# Fitting a nanobody to the strands and loops of a NusG domain

An exposed stretch of protein strands poses a mixed chemical problem. A binder has to cover nonpolar side chains while giving nearby polar groups partners to replace the water it displaces. On the target here, a bacterial NusG domain-containing protein, phenylalanine, isoleucine, alanine and proline lie alongside backbone amides and charged side chains. All structures and binding outcomes described here come from a predictive model, and none was measured in an experiment.

Target sequence: MLRLTLGDKILIGGLLLLSLASYPLLRTLMTEGSQVQIETDGRIFQVVSLDVDQTIAVPGPLGATFVVIHAGAVHVSASPCHNKICVNTGEISYAGQMIVCVPNKVVVRVIGKQELPYDAVTQ

Starting nanobody, 120 residues: QVQLQESGGGLVQPGGSLRLSCAASGLTGSVYYDSWYRQAPGKERELVATTRADGSFTIYADSVKGRFTISRDNAKNTVSLQMNSLKPEDTAVYYCNLYEQIGPSYDGYWGQGTQVTVSS

A model of the two together, with the target as the first chain:
Amino acid sequence: MLRLTLGDKILIGGLLLLSLASYPLLRTLMTEGSQVQIETDGRIFQVVSLDVDQTIAVPGPLGATFVVIHAGAVHVSASPCHNKICVNTGEISYAGQMIVCVPNKVVVRVIGKQELPYDAVTQ
Amino acid sequence: QVQLQESGGGLVQPGGSLRLSCAASGLTGSVYYDSWYRQAPGKERELVATTRADGSFTIYADSVKGRFTISRDNAKNTVSLQMNSLKPEDTAVYYCNLYEQIGPSYDGYWGQGTQVTVSS
């Protein structure tokens, strides 16, 4: 009955390609993390690269919080906090995400490359 | 085997001073940070102070700010806690805690503790 003309096929294919291309392009515009800033008691304890797999013992009022960097993401594997909120937050990897261990006063933030909001404004 | 030896505890009157020391031996890596914790009878252990070995990070519990000073001698692998203006509330067993970095990971160690008693 309805035959797709060459123009119809080109139009349908073009819209599909545009839709498929727009999603990856939007993903590349999202700011991926490159560094992890670890804070204790409102002070920066350490800044490390997301590209280096490691486990960091972070001091805090209740004891050490263990921050694990693996495969470009960071999570808290153990904390002395009873409520387990920071352990249960899971992995983060994009700039602006963070994990907060309120009772132990530990904050884990993901920072983008030179595109940090405040650094970008001052540069 | 890593060993931490605390010293300098004792009995002191309110308003007095003590200097605690913690000497580390047997390290195979580099010191990452040192902490002092304390535990009074019937209370949870609490952080007193922490300092990174490179000097880039130091924190104190609010209850000791301005009275206690943590410092580290990297040549001797010794961390010290200068405690001034001591109060009866400072009475506790003080524990040295050290994390050493070995490659991409760390190991934590605790001393046996030293008693500090502040009473008139």

Numbering runs sequentially along each chain and follows no antibody scheme. At the outset, the binder's CDR1 and CDR2 loops gather around target Phe45 and Pro59, CDR3 lies along the target strand from Gln54 to Ala57, and framework residues meet the turn around target Pro61. Each mutant is built on the current lead, the best design so far, and compared with it.

## CDR2 and CDR3 on the target strands

The first mutant has leucine in place of Phe57, a CDR2 residue that rests against target Arg43, Ile44 and Phe45. It underperforms the starting design in silico. Leucine still reaches Arg43 and Phe45 but misses Ile44, which suggests that a broad ring covers this strand better than a smaller, branched side chain.

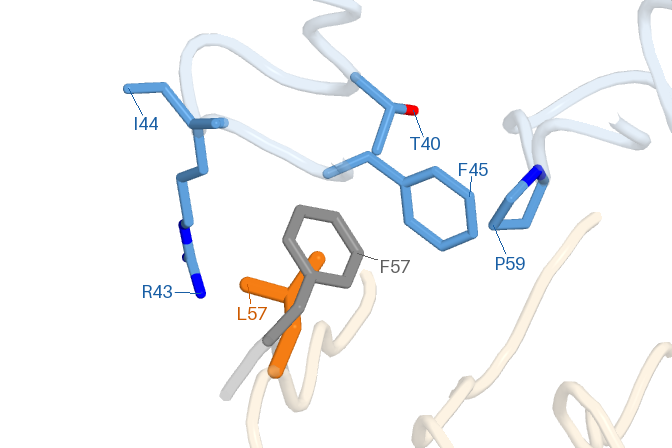
Leucine (orange) in place of binder Phe57 (gray), with target residues including Arg43, Ile44 and Phe45 in blue. The close-ups each come from a single predicted structure, whose polar contacts are dashed; a bond that most other predictions lack is treated as absent in the text.

In CDR3, methionine in place of Tyr106 alters a side chain lying along target Thr55, Ile56 and Ala57. This mutant outperforms the starting design in silico and becomes the current lead. Methionine touches the same three residues, so the contacts alone do not explain the gain; a flexible chain may follow the strand more easily than a rigid ring.

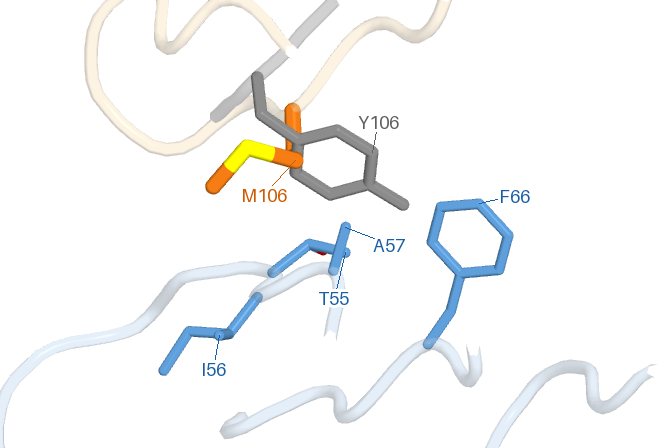
Methionine in place of binder Tyr106, beside target Thr55, Ile56, Ala57 and Phe66.

Glutamate in place of Phe57 comes together with tryptophan in place of Tyr99. In the current lead, the phenylalanine covers target Thr40, Arg43, Ile44 and Phe45, and the CDR3 tyrosine meets target Ala57, Ala64 and Phe66. The pair underperforms by a wide margin, and the model finds no reliable placement for the binder. A charge against nonpolar surface or an oversized ring could each be responsible.

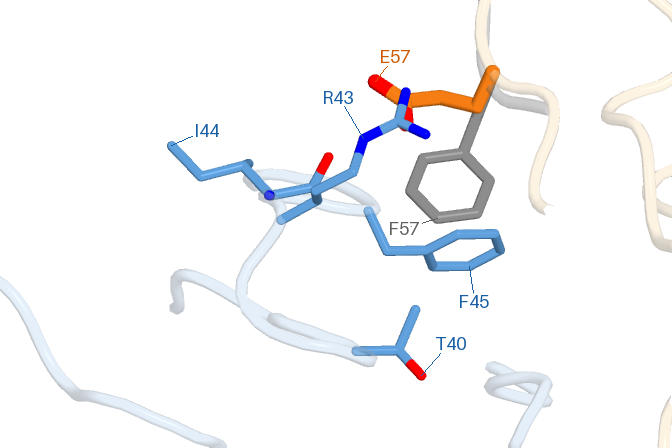
Glutamate in place of binder Phe57, laid onto the earlier design's pose near target Thr40, Arg43, Ile44 and Phe45.

## Around target Phe45 and Pro59

Leucine in place of Tyr33 changes a CDR1 residue that touches target Phe45, Ala57 and Pro59. In silico the mutant is about level with the current lead, and it is not carried forward. Leucine keeps Phe45 and Pro59 but gives up Ala57. Binder Arg52 also loses its hydrogen bond to the target Phe45 backbone, and binder Pro104 leaves target Gln54. An aliphatic side chain apparently covers enough of this nonpolar patch.

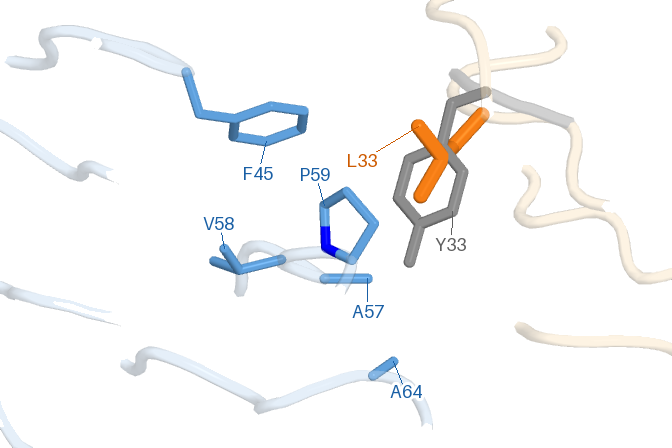
Leucine in place of binder Tyr33, near target Phe45, Ala57 and Pro59.

The next mutant carries glutamine in place of Ser35, which only grazes target Pro59, and isoleucine in place of Arg52, which lies against target Phe45 and hydrogen-bonds to its backbone. It underperforms heavily. Glutamine adds no firmer contact, and isoleucine touches Phe45 without the bond. Binder Tyr33 gains a bond to the target Ala57 backbone, while binder Tyr32 and Met106 lose target Ile56 and Thr55, respectively. The missing arginine bond seems an insufficient explanation, since the Leu33 mutant loses it at no evident cost.

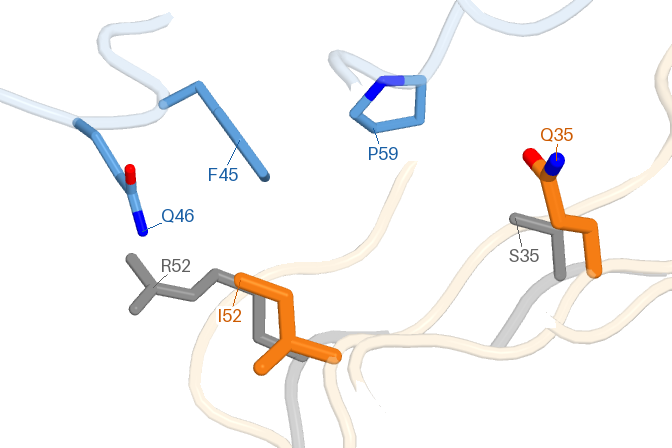
Isoleucine in place of binder Arg52 and glutamine in place of Ser35, with target Phe45, Gln46 and Pro59.

Isoleucine in place of Thr50 enlarges a CDR2 residue that sits against target Pro59. The result underperforms the current lead in silico. The proline contact persists and binder Ile59 gains target Arg43, but binder Leu47, Pro104 and Met106 lose target Gly60, Gln54 and Thr55, respectively. The extra bulk may shift how the whole binder sits.

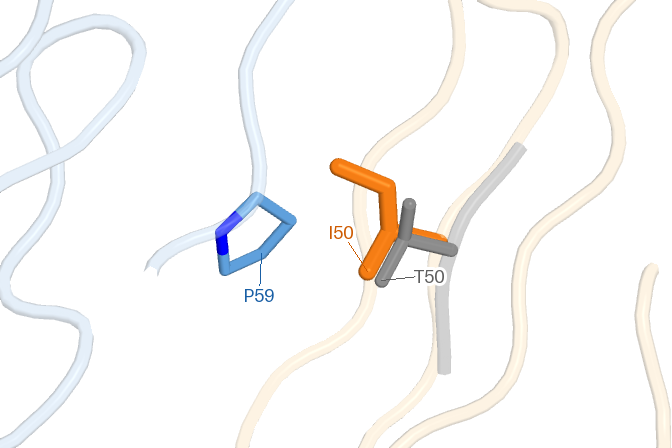
Isoleucine in place of binder Thr50, next to target Pro59.

With aspartate in place of Tyr33, a carboxylate replaces the ring that meets target Phe45, Ala57 and Pro59. This mutant greatly underperforms, and its bound arrangement is uncertain. A short, charged side chain probably pays to shed water here and finds no compensating partner.

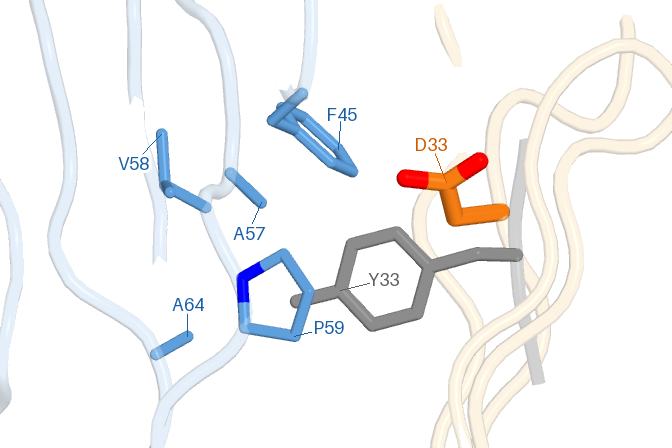
Aspartate in place of binder Tyr33, near target Phe45, Ala57 and Pro59.

Tyrosine in place of Phe57 adds a hydroxyl to the ring covering target Thr40, Arg43, Ile44 and Phe45. In silico, it underperforms. Packing against Thr40 gives way to a hydrogen bond with that residue's backbone, the other three contacts remain, and binder Pro104 loses target Gln54. The new bond may not repay the cost of desolvating and accommodating the hydroxyl.

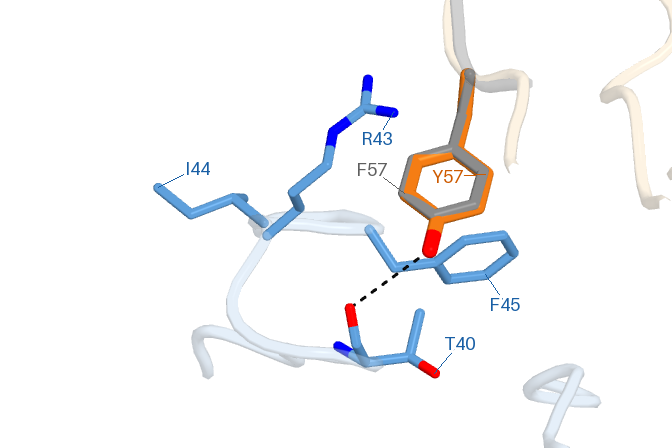
Tyrosine in place of binder Phe57, beside target Thr40, Arg43, Ile44 and Phe45.

Leucine in place of Tyr33 is next combined with tryptophan in place of Arg52. Both original residues touch target Phe45, with the arginine also bonding to its backbone and the tyrosine extending to target Ala57 and Pro59. The combination underperforms severely and yields no dependable pose. Because Leu33 alone is tolerated, the likely cause is tryptophan, whose rigid ring may not fit where arginine can bend.

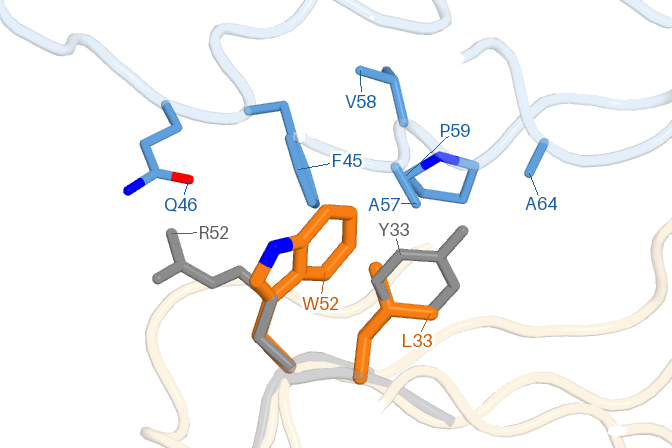
Leucine in place of binder Tyr33 and tryptophan in place of Arg52, laid onto the earlier design's pose near target Phe45, Gln46 and Pro59.

## The central patch and its flanks

One mutant joins proline in place of Tyr33, over target Phe45, Ala57 and Pro59, with glutamine in place of Ile59, a CDR2 residue resting on target Asp41. It underperforms by a large margin. Proline retains only Phe45, glutamine merely brushes target Thr40, Asp41 and Arg43, and binder Tyr32 loses target Phe45 and Gln46. Proline may distort CDR1, although this pair does not separate the two effects.

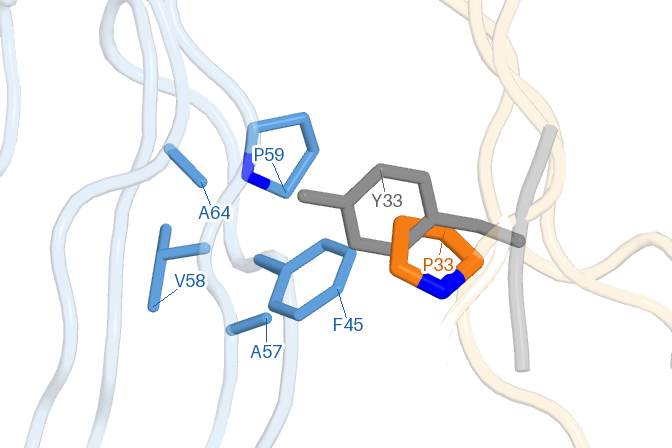
Proline in place of binder Tyr33, near target Phe45, Ala57 and Pro59.

Alanine in place of Tyr33 and valine in place of Ile59 shorten the same two side chains, facing the target's nonpolar patch and Asp41. The mutant strongly underperforms in silico. Alanine makes no consistent contact, valine only skims target Asp41 and Arg43, and binder Pro104 loses target Gln54. Reduced coverage at either position could account for this.

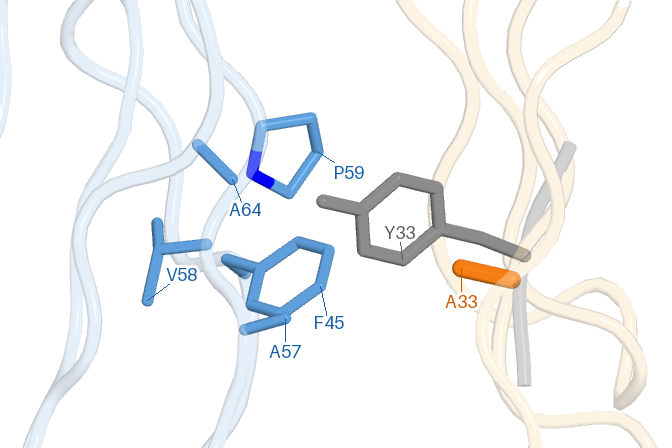
Alanine in place of binder Tyr33, with target Phe45, Ala57 and Pro59.

On the CDR3 flank, phenylalanine in place of Met106 returns a ring to the position touching target Thr55, Ile56 and Ala57. It underperforms the current lead. All three contacts survive, and binder Ile59 gains target Arg43, so lost contacts are no explanation. As with tyrosine, a ring may conform to this strand less well than methionine does.

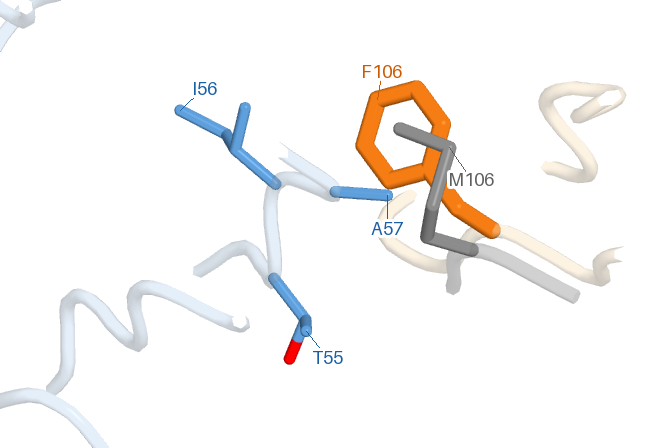
Phenylalanine in place of binder Met106, along target Thr55, Ile56 and Ala57.

Proline in place of Tyr33 also appears alone, again replacing the ring on target Phe45, Ala57 and Pro59. The single mutant greatly underperforms in silico. Proline touches Phe45 and Pro59, just as leucine does, but binder Tyr32 loses target Phe45, Ile56 and its hydrogen bond to Gln46. This suggests that proline's constrained backbone displaces its neighbor.

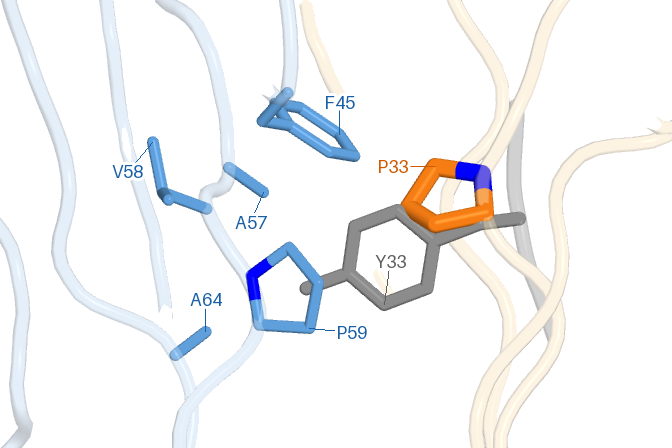
Proline in place of binder Tyr33, beside target Phe45, Ala57, Val58 and Pro59.

Leucine in place of Tyr33, on that same patch, is paired with asparagine in place of Ile59, which rests on target Asp41. This mutant outperforms the current lead in silico, and both mutations are carried forward. Leucine covers target Phe45 and Pro59, while asparagine hydrogen-bonds to target Asp41 and Arg43. The gain comes although binder Tyr32 loses packing against target Gln46 and Ile56, and binder Arg52 loses its backbone bond. Since Leu33 alone makes little difference, asparagine probably supplies the benefit, at least alongside leucine. Its amide can both donate and accept hydrogen bonds, which suits neighboring acidic and basic residues.

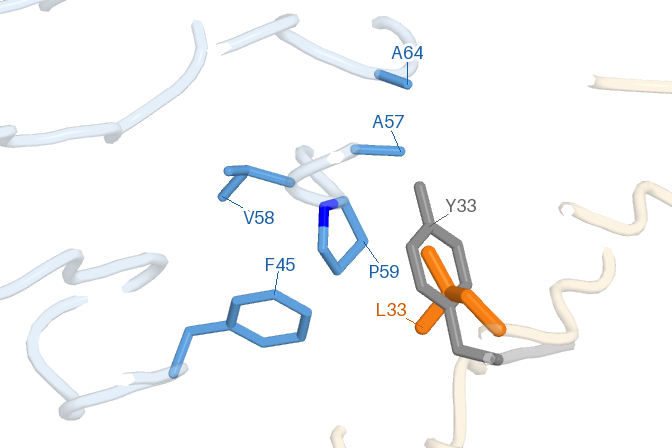
Leucine in place of binder Tyr33, beside target Phe45, Ala57, Val58 and Pro59.

Tyrosine in place of Thr50 puts a ring at the binder position that touches target Pro59. Against the new lead, it underperforms. Tyrosine reaches target Phe45 as well as Pro59, yet, as with isoleucine, added bulk seems unhelpful here.

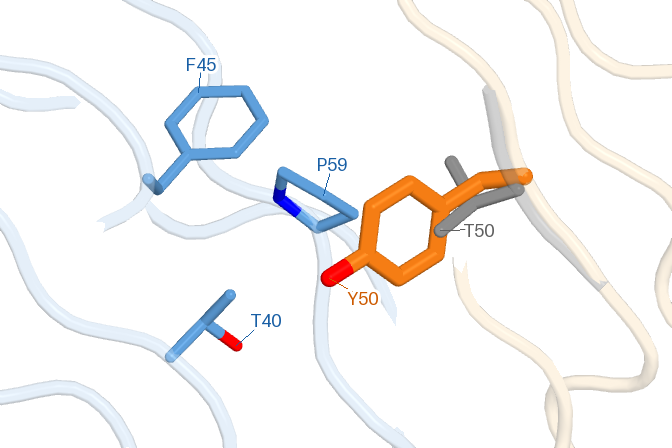
Tyrosine in place of binder Thr50, near target Thr40, Phe45 and Pro59.

Arginine in place of Tyr32 accompanies tyrosine in place of Arg52. Both original residues lie against target Phe45, and Tyr32 hydrogen-bonds to target Gln46. The exchange underperforms severely in silico, leaving no trustworthy pose. These side chains appear not to be interchangeable, though neither mutation can be blamed alone.

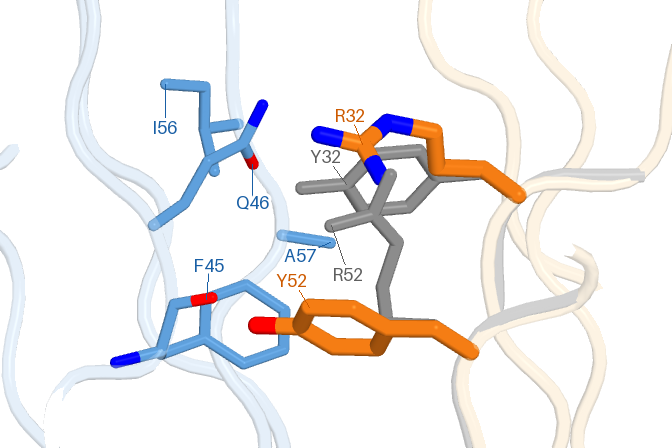
Arginine in place of binder Tyr32 and tyrosine in place of Arg52, laid onto the earlier design's pose near target Phe45, Gln46, Ile56 and Ala57.

## The interface as a whole

The best design has leucine in place of Tyr33, asparagine in place of Ile59 and methionine in place of Tyr106. It far outperforms the starting nanobody in silico, and its interface is predicted with moderate confidence.

Final sequence: QVQLQESGGGLVQPGGSLRLSCAASGLTGSVYLDSWYRQAPGKERELVATTRADGSFTNYADSVKGRFTISRDNAKNTVSLQMNSLKPEDTAVYYCNLYEQIGPSMDGYWGQGTQVTVSS

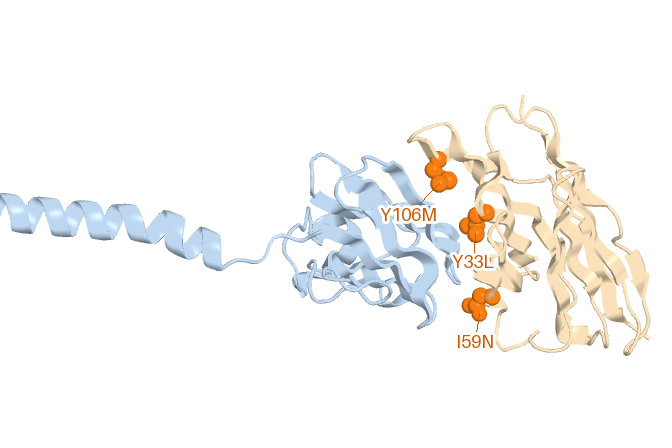
The final complex, with the target in pale blue, the binder in pale orange and side chains that differ from the start as orange spheres.

The predictions favor nonpolar cover over target Phe45 and Pro59, with polar partners at the edge. In the binder, this means leucine or tyrosine at position 33, phenylalanine at 57 and a compact threonine at 50. Asparagine at 59 suits target Asp41 and Arg43, and flexible methionine at 106 suits the strand around target Thr55 and Ala57.

Binder Tyr32, Arg52 and Tyr99 appear worth keeping, although they change only in double mutants. Binder Tyr37, Leu47, Thr58 and Pro104 make modelled hydrogen bonds involving backbone atoms, but remain untested. The predictions disfavor aspartate or proline at binder position 33, and possibly alanine, along with leucine or tyrosine at 57, larger residues at 50, tryptophan at 52 and aromatic rings at 106.